# Nanobody variants against a halobacterial cupin

The target is a cupin domain-containing protein from Halobacteria.

Target sequence: MEKVDLQEDGRGPSISPADVYNRLSKPLGTEDLAINYAELEPGGQLGMDYHRHRDQEELFVVTSGTVTFETETGEVAVGENEAIRFAPDEFQLAHNADDERATLLALGAPRGSREIQYQRNCPTCGEETLQELELNRETGVFEGICTECGEVAVEVEPS

Starting nanobody, numbered sequentially along the chain: QVQLVESGGGLVQAGGSLRLSCAASGFPVNSGNIYWYRQAPGKEREWVAAIRSSRSFIEYADSVKGRFTISRDNAKNTVYLQMNSLKPEDTAVYYCYVIYSKTYWGQGTQVTVSA

All structures and binding effects described here are model predictions, not experimental measurements.

1. The first variant combines S to N at position 53 in CDR2 with S to Y at position 101 in CDR3. Binder S53 hydrogen-bonds to the backbone of target N121, while S101 only grazes target M48 and V154 through E157. With both changes, the binder is predicted to bind far less tightly than the starting design, which remains the baseline. The variant cannot be placed reliably on the target, so we cannot tell which change is responsible.

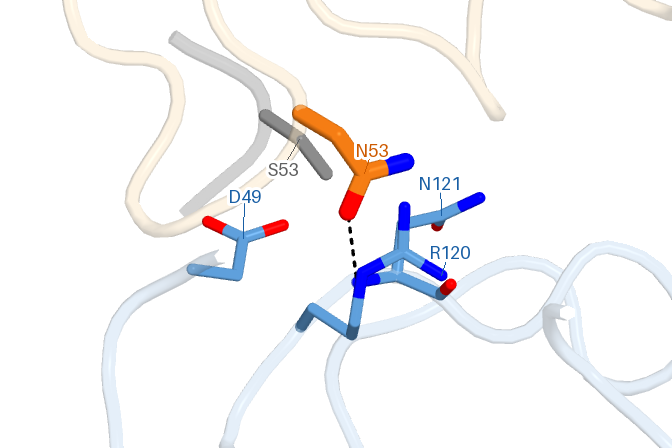
S to N at position 53, with the old side chain in gray, the new one in orange and target D49, R120 and N121 in blue. These views use one predicted model apiece and draw its polar contacts as dashes; the text goes by what most predictions agree on, which may be fewer bonds.

2. T to P at position 103 alters a CDR3 residue that just brushes target P17. The predicted effect on binding is neutral, and the baseline keeps threonine. Proline lies lightly against target P17 and S159, and the new contacts elsewhere bring no net benefit, suggesting a peripheral position.

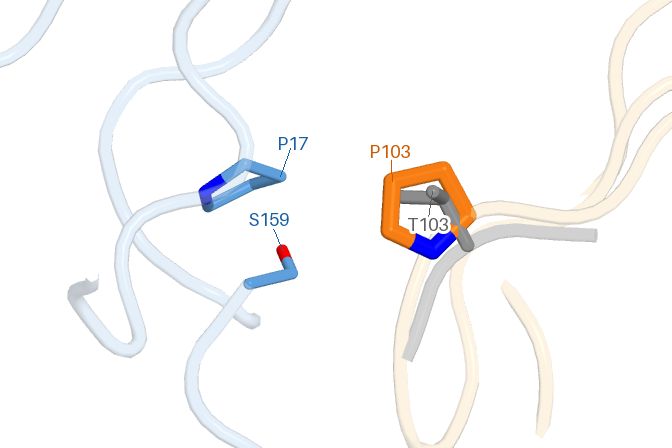
T to P at position 103, near target P17 and S159.

3. R to L at position 55 replaces a CDR2 arginine that forms a salt bridge with target E70 and hydrogen bonds with target Y50, T71 and E128. Modelled binding seems weaker than for the baseline. Leucine finds no lasting contact, and neighboring binder S54 loses its bond to target D49. This acidic patch probably favors a long, positive side chain, and R55 stays.

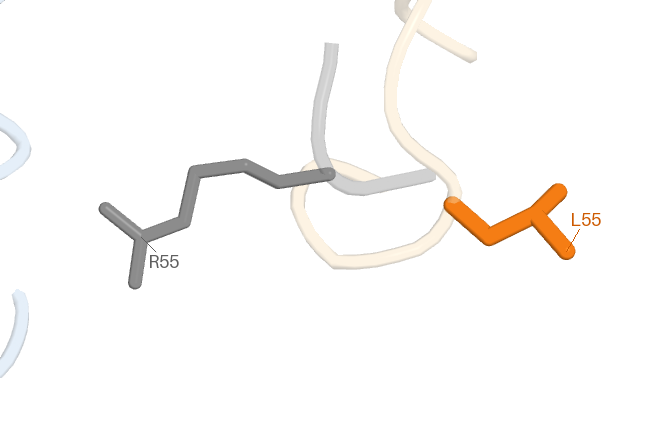
R to L at position 55, with the old binder overlaid on the new pose and no target residue near enough to draw.

4. Y to F at position 97 removes the hydroxyl from a CDR3 residue that scarcely reaches target P17. With phenylalanine, the binder is expected to bind less tightly, so tyrosine stays. The new ring has no persistent target contact, but losing so faint an interaction does not readily explain the result.

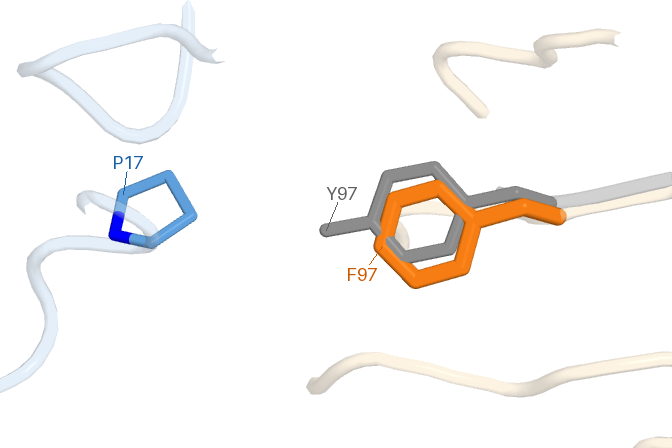
Y to F at position 97, shown with target P17.

5. This variant pairs Y to H at position 35 in CDR1 with S to R at position 54 in CDR2. The old residues hydrogen-bond to target Q45 and D49, respectively. The computed verdict is favorable, and both changes enter the baseline. H35 rests on target G43, while R54 lies against target Y50 and forms salt bridges with E70 and E128. Binder N33 also switches its hydrogen bond from target D49 to Q45. Charge pairing is a plausible source of the gain, though the two changes are not separated here.

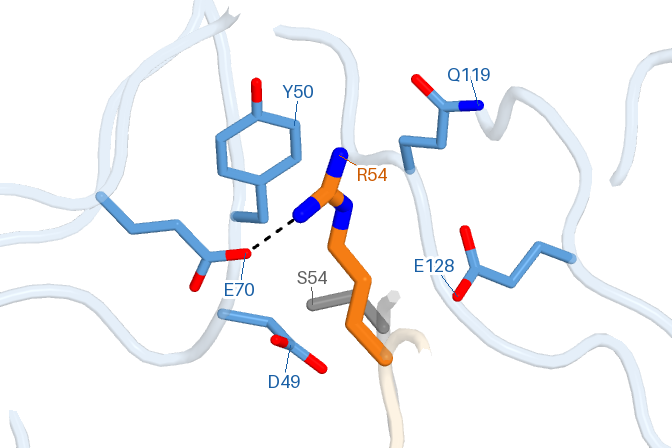
S to R at position 54, among target D49, Y50, E70, Q119 and E128.

6. S to V at position 31 comes together with R to S at position 54. Binder S31 hydrogen-bonds to target R120 and N121, and R54 bridges the two target glutamates. Predicted binding strength falls below the baseline, and neither change is kept. V31 retains the backbone bond to target R120 and meets P123, while S54 touches target Y50 and regains D49. The missing salt bridges are a likely cost, although valine may contribute.

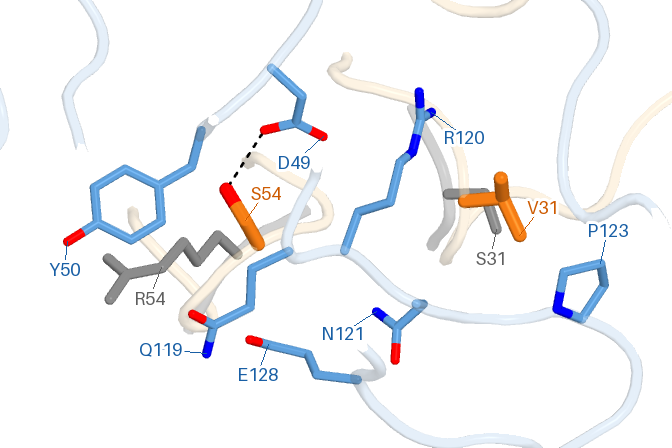
R to S at position 54 and S to V at position 31, with target D49, Y50, R120, N121, P123 and E128.

7. N to P at position 33 replaces the CDR1 asparagine now hydrogen-bonded to target Q45. With proline, the binder is predicted to bind much less tightly, and the change is dropped. P33 only skims Q45, and binder S31 loses its bond to target N121. Proline cannot donate a hydrogen bond, and its constrained backbone may also disturb the loop.

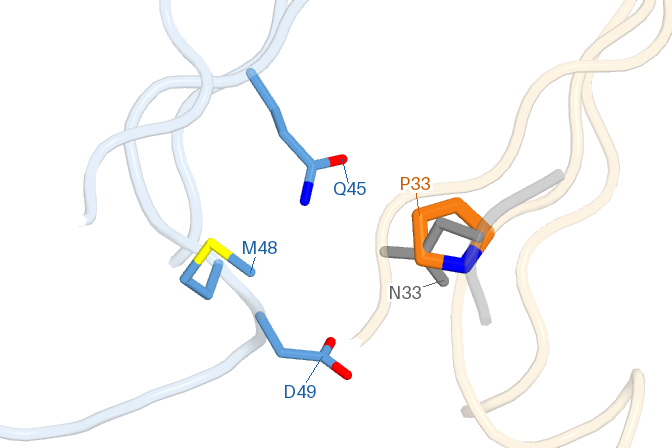
N to P at position 33, beside target Q45, M48 and D49.

8. Next are S to Y at position 31 and N to R at position 33, replacing the hydrogen-bond partners of target R120 and N121, and of target Q45. The prediction is strongly unfavorable, so the baseline stands. Y31 leans on target N121 and P123 and R33 reaches target H95, but the original hydrogen bonds disappear. One or both side chains may be too bulky for this stretch of CDR1.

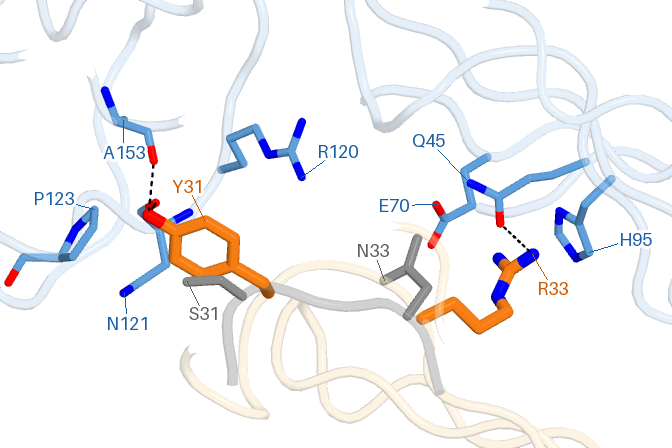
S to Y at position 31 and N to R at position 33, with target Q45, H95, R120, N121 and P123.

9. N to D at position 33 gives the partner of target Q45 a negative charge with little change in shape. Computed affinity is lower than for the baseline, and asparagine stays. D33 still bonds to Q45 but sits near target D49, which probably repels it. Together, the variants at this position suggest a preference for a small, neutral, polar side chain.

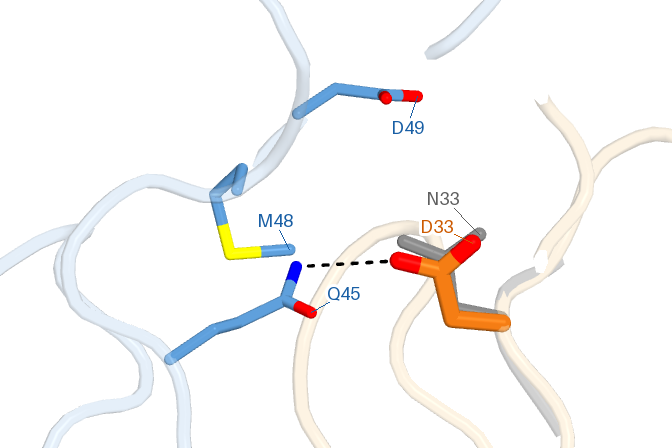
N to D at position 33, beside target Q45, M48 and D49.

10. R to K at position 54 exchanges the arginine contacting target Y50, E70 and E128 for another positive residue. With lysine, the modelled binder holds the target less tightly, so arginine is retained. K54 touches only E128 and forms neither salt bridge. Charge alone seems insufficient, perhaps because arginine's broad guanidinium group can engage several neighbors at once.

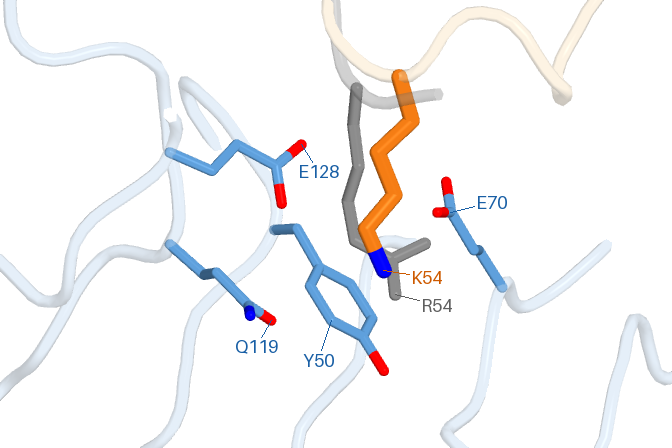
R to K at position 54, with target Y50, E70, Q119 and E128.

11. Y to V at position 104 shrinks a CDR3 residue in glancing contact with target E157. The predicted effect is neutral, and the baseline is unchanged. Valine makes no consistent contact, and binder S31 loses its backbone bond to target R120 without evident cost. The ring apparently adds little to the interface.

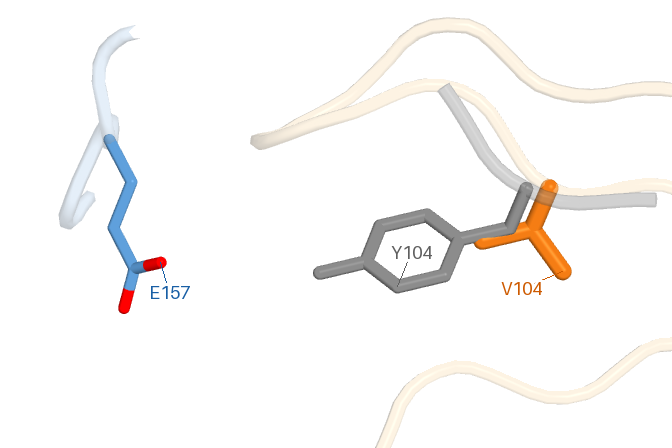
Y to V at position 104, shown with target E157.

12. Y to V at position 100 replaces a CDR3 ring that rests against target V154. Predicted binding is far weaker than for the baseline, and tyrosine stays. Valine only grazes target M48, R120 and V154, and binder R54 loses its salt bridge to target E128. The large ring may help seat the whole binder, which would explain an effect reaching CDR2.

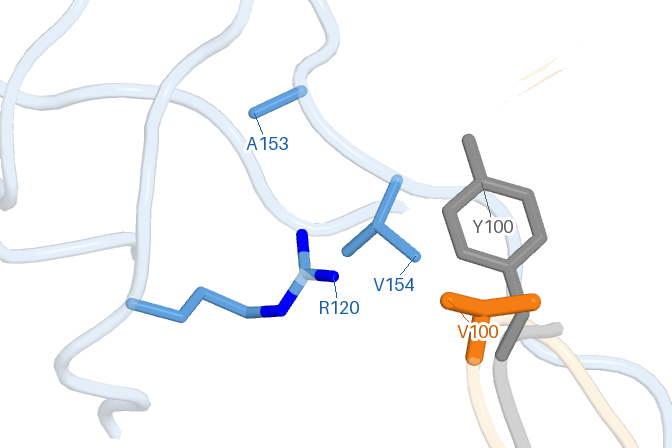
Y to V at position 100, near target R120, A153 and V154.

13. E to Y at position 59 replaces a CDR2 glutamate lying close to target E75. With tyrosine, the binder is predicted to bind more tightly, and this becomes the baseline. Y59 hydrogen-bonds to target E75 and nestles against it, H95 and A97. Binder H35, R55 and Y100 gain contacts, while P28 and S31 lose theirs. Relief of charge repulsion and added packing probably both contribute.

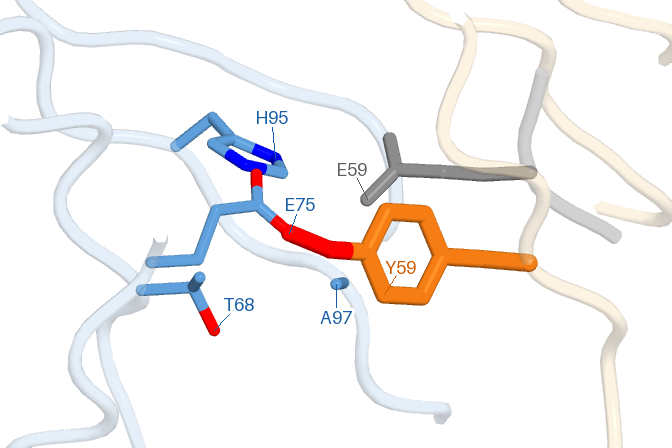
E to Y at position 59, among target T68, E75, H95 and A97.

14. K to R at position 102 alters a CDR3 lysine that now forms a salt bridge with target E157. The computed call is neutral, so lysine stays. Arginine gives up the bridge and merely brushes target M48, which suggests that this ion pair is worth little.

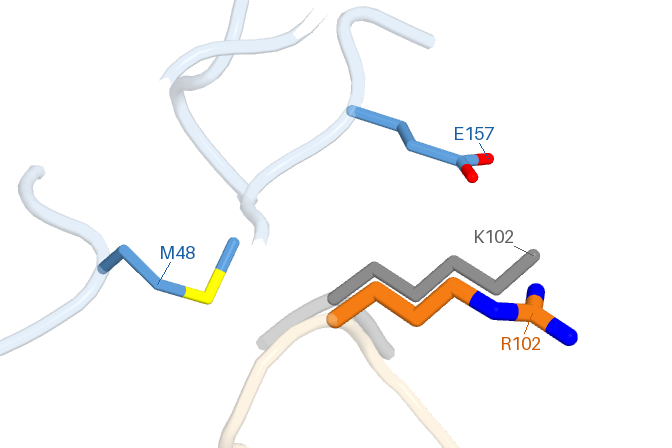
K to R at position 102, with target M48 and E157.

15. F to R at position 57 replaces a CDR2 ring lying against target E75. Modelled binding strength is higher than for the baseline, and the change is carried forward. R57 keeps the packing and adds a salt bridge to E75. Binder R55 also pairs with that glutamate, while Y59 loses its hydrogen bond to it. A positive side chain likely complements this acidic surface better than a nonpolar ring.

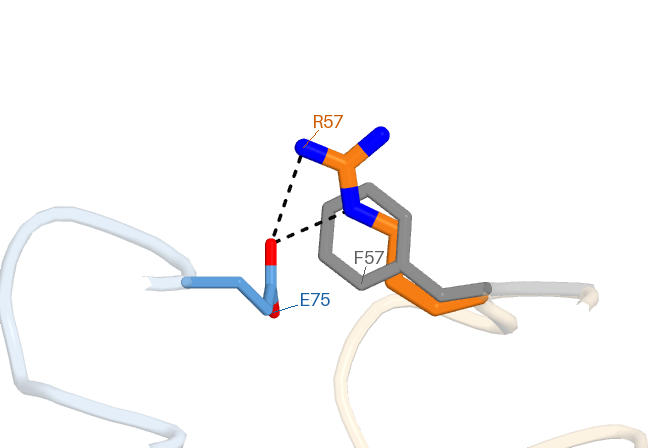
F to R at position 57, beside target E75.

16. R to H at position 54 replaces an arginine that now rests on target Y50, bonds to the Q119 backbone and forms a salt bridge with E128. With histidine, the binder is expected to bind less tightly, and arginine stays. H54 keeps Y50 and hydrogen-bonds to E128, but the salt bridge and Q119 bond vanish, as do the bonds from binder R55 to target T71 and E72. Like lysine, histidine seems unable to match arginine's combination of reach, charge and hydrogen bonding.

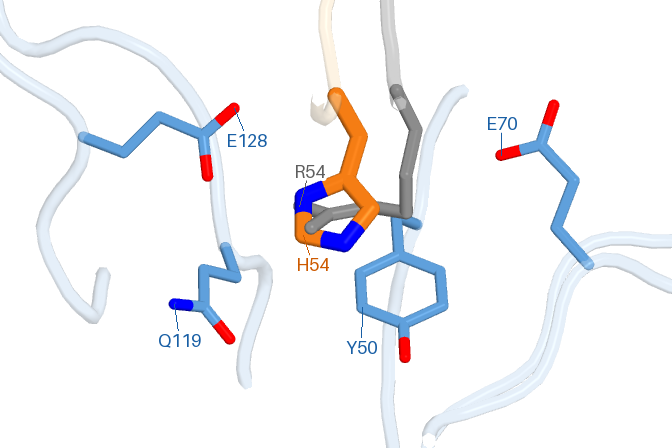
R to H at position 54, with target Y50, E70, Q119 and E128.

The best design is variant 15, which carries Y to H at position 35, S to R at position 54, F to R at position 57 and E to Y at position 59. It is predicted to bind far better than the starting nanobody, with a confidently modelled interface.

Final sequence: QVQLVESGGGLVQAGGSLRLSCAASGFPVNSGNIHWYRQAPGKEREWVAAIRSRRSRIYYADSVKGRFTISRDNAKNTVYLQMNSLKPEDTAVYYCYVIYSKTYWGQGTQVTVSA

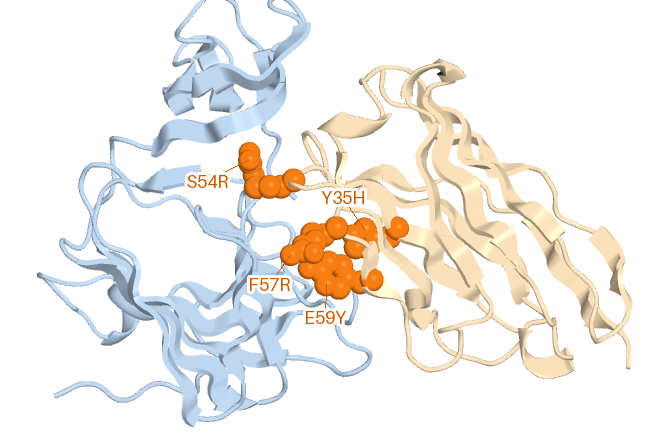
The final complex, with the target in pale blue, the binder in pale orange and the changed side chains as orange spheres.

Against this target, the predictions favor an arginine-rich CDR2 facing the acidic surface. Binder R52 pairs with target E70, R54 with target E128, and R55 and R57 with target E75. Position 59 does better with an uncharged aromatic against target H95 and A97 than with glutamate. Binder H35, Y37 and W47 hold the target loop at P42 and G43, though none was changed alone. The models also favor tyrosine at position 100, now against target R120, along with tyrosine at 97 and asparagine at 33, even though these last two have no steady contact in the final complex.

The changes to avoid are proline or aspartate at binder position 33, lysine or histidine at 54, leucine at 55, phenylalanine at 97 and valine at 100. Enlarging 31 and 33 together, or 53 and 101 together, is also strongly disfavored. Positions 102 to 104 tolerate the changes tried but offer no predicted gain.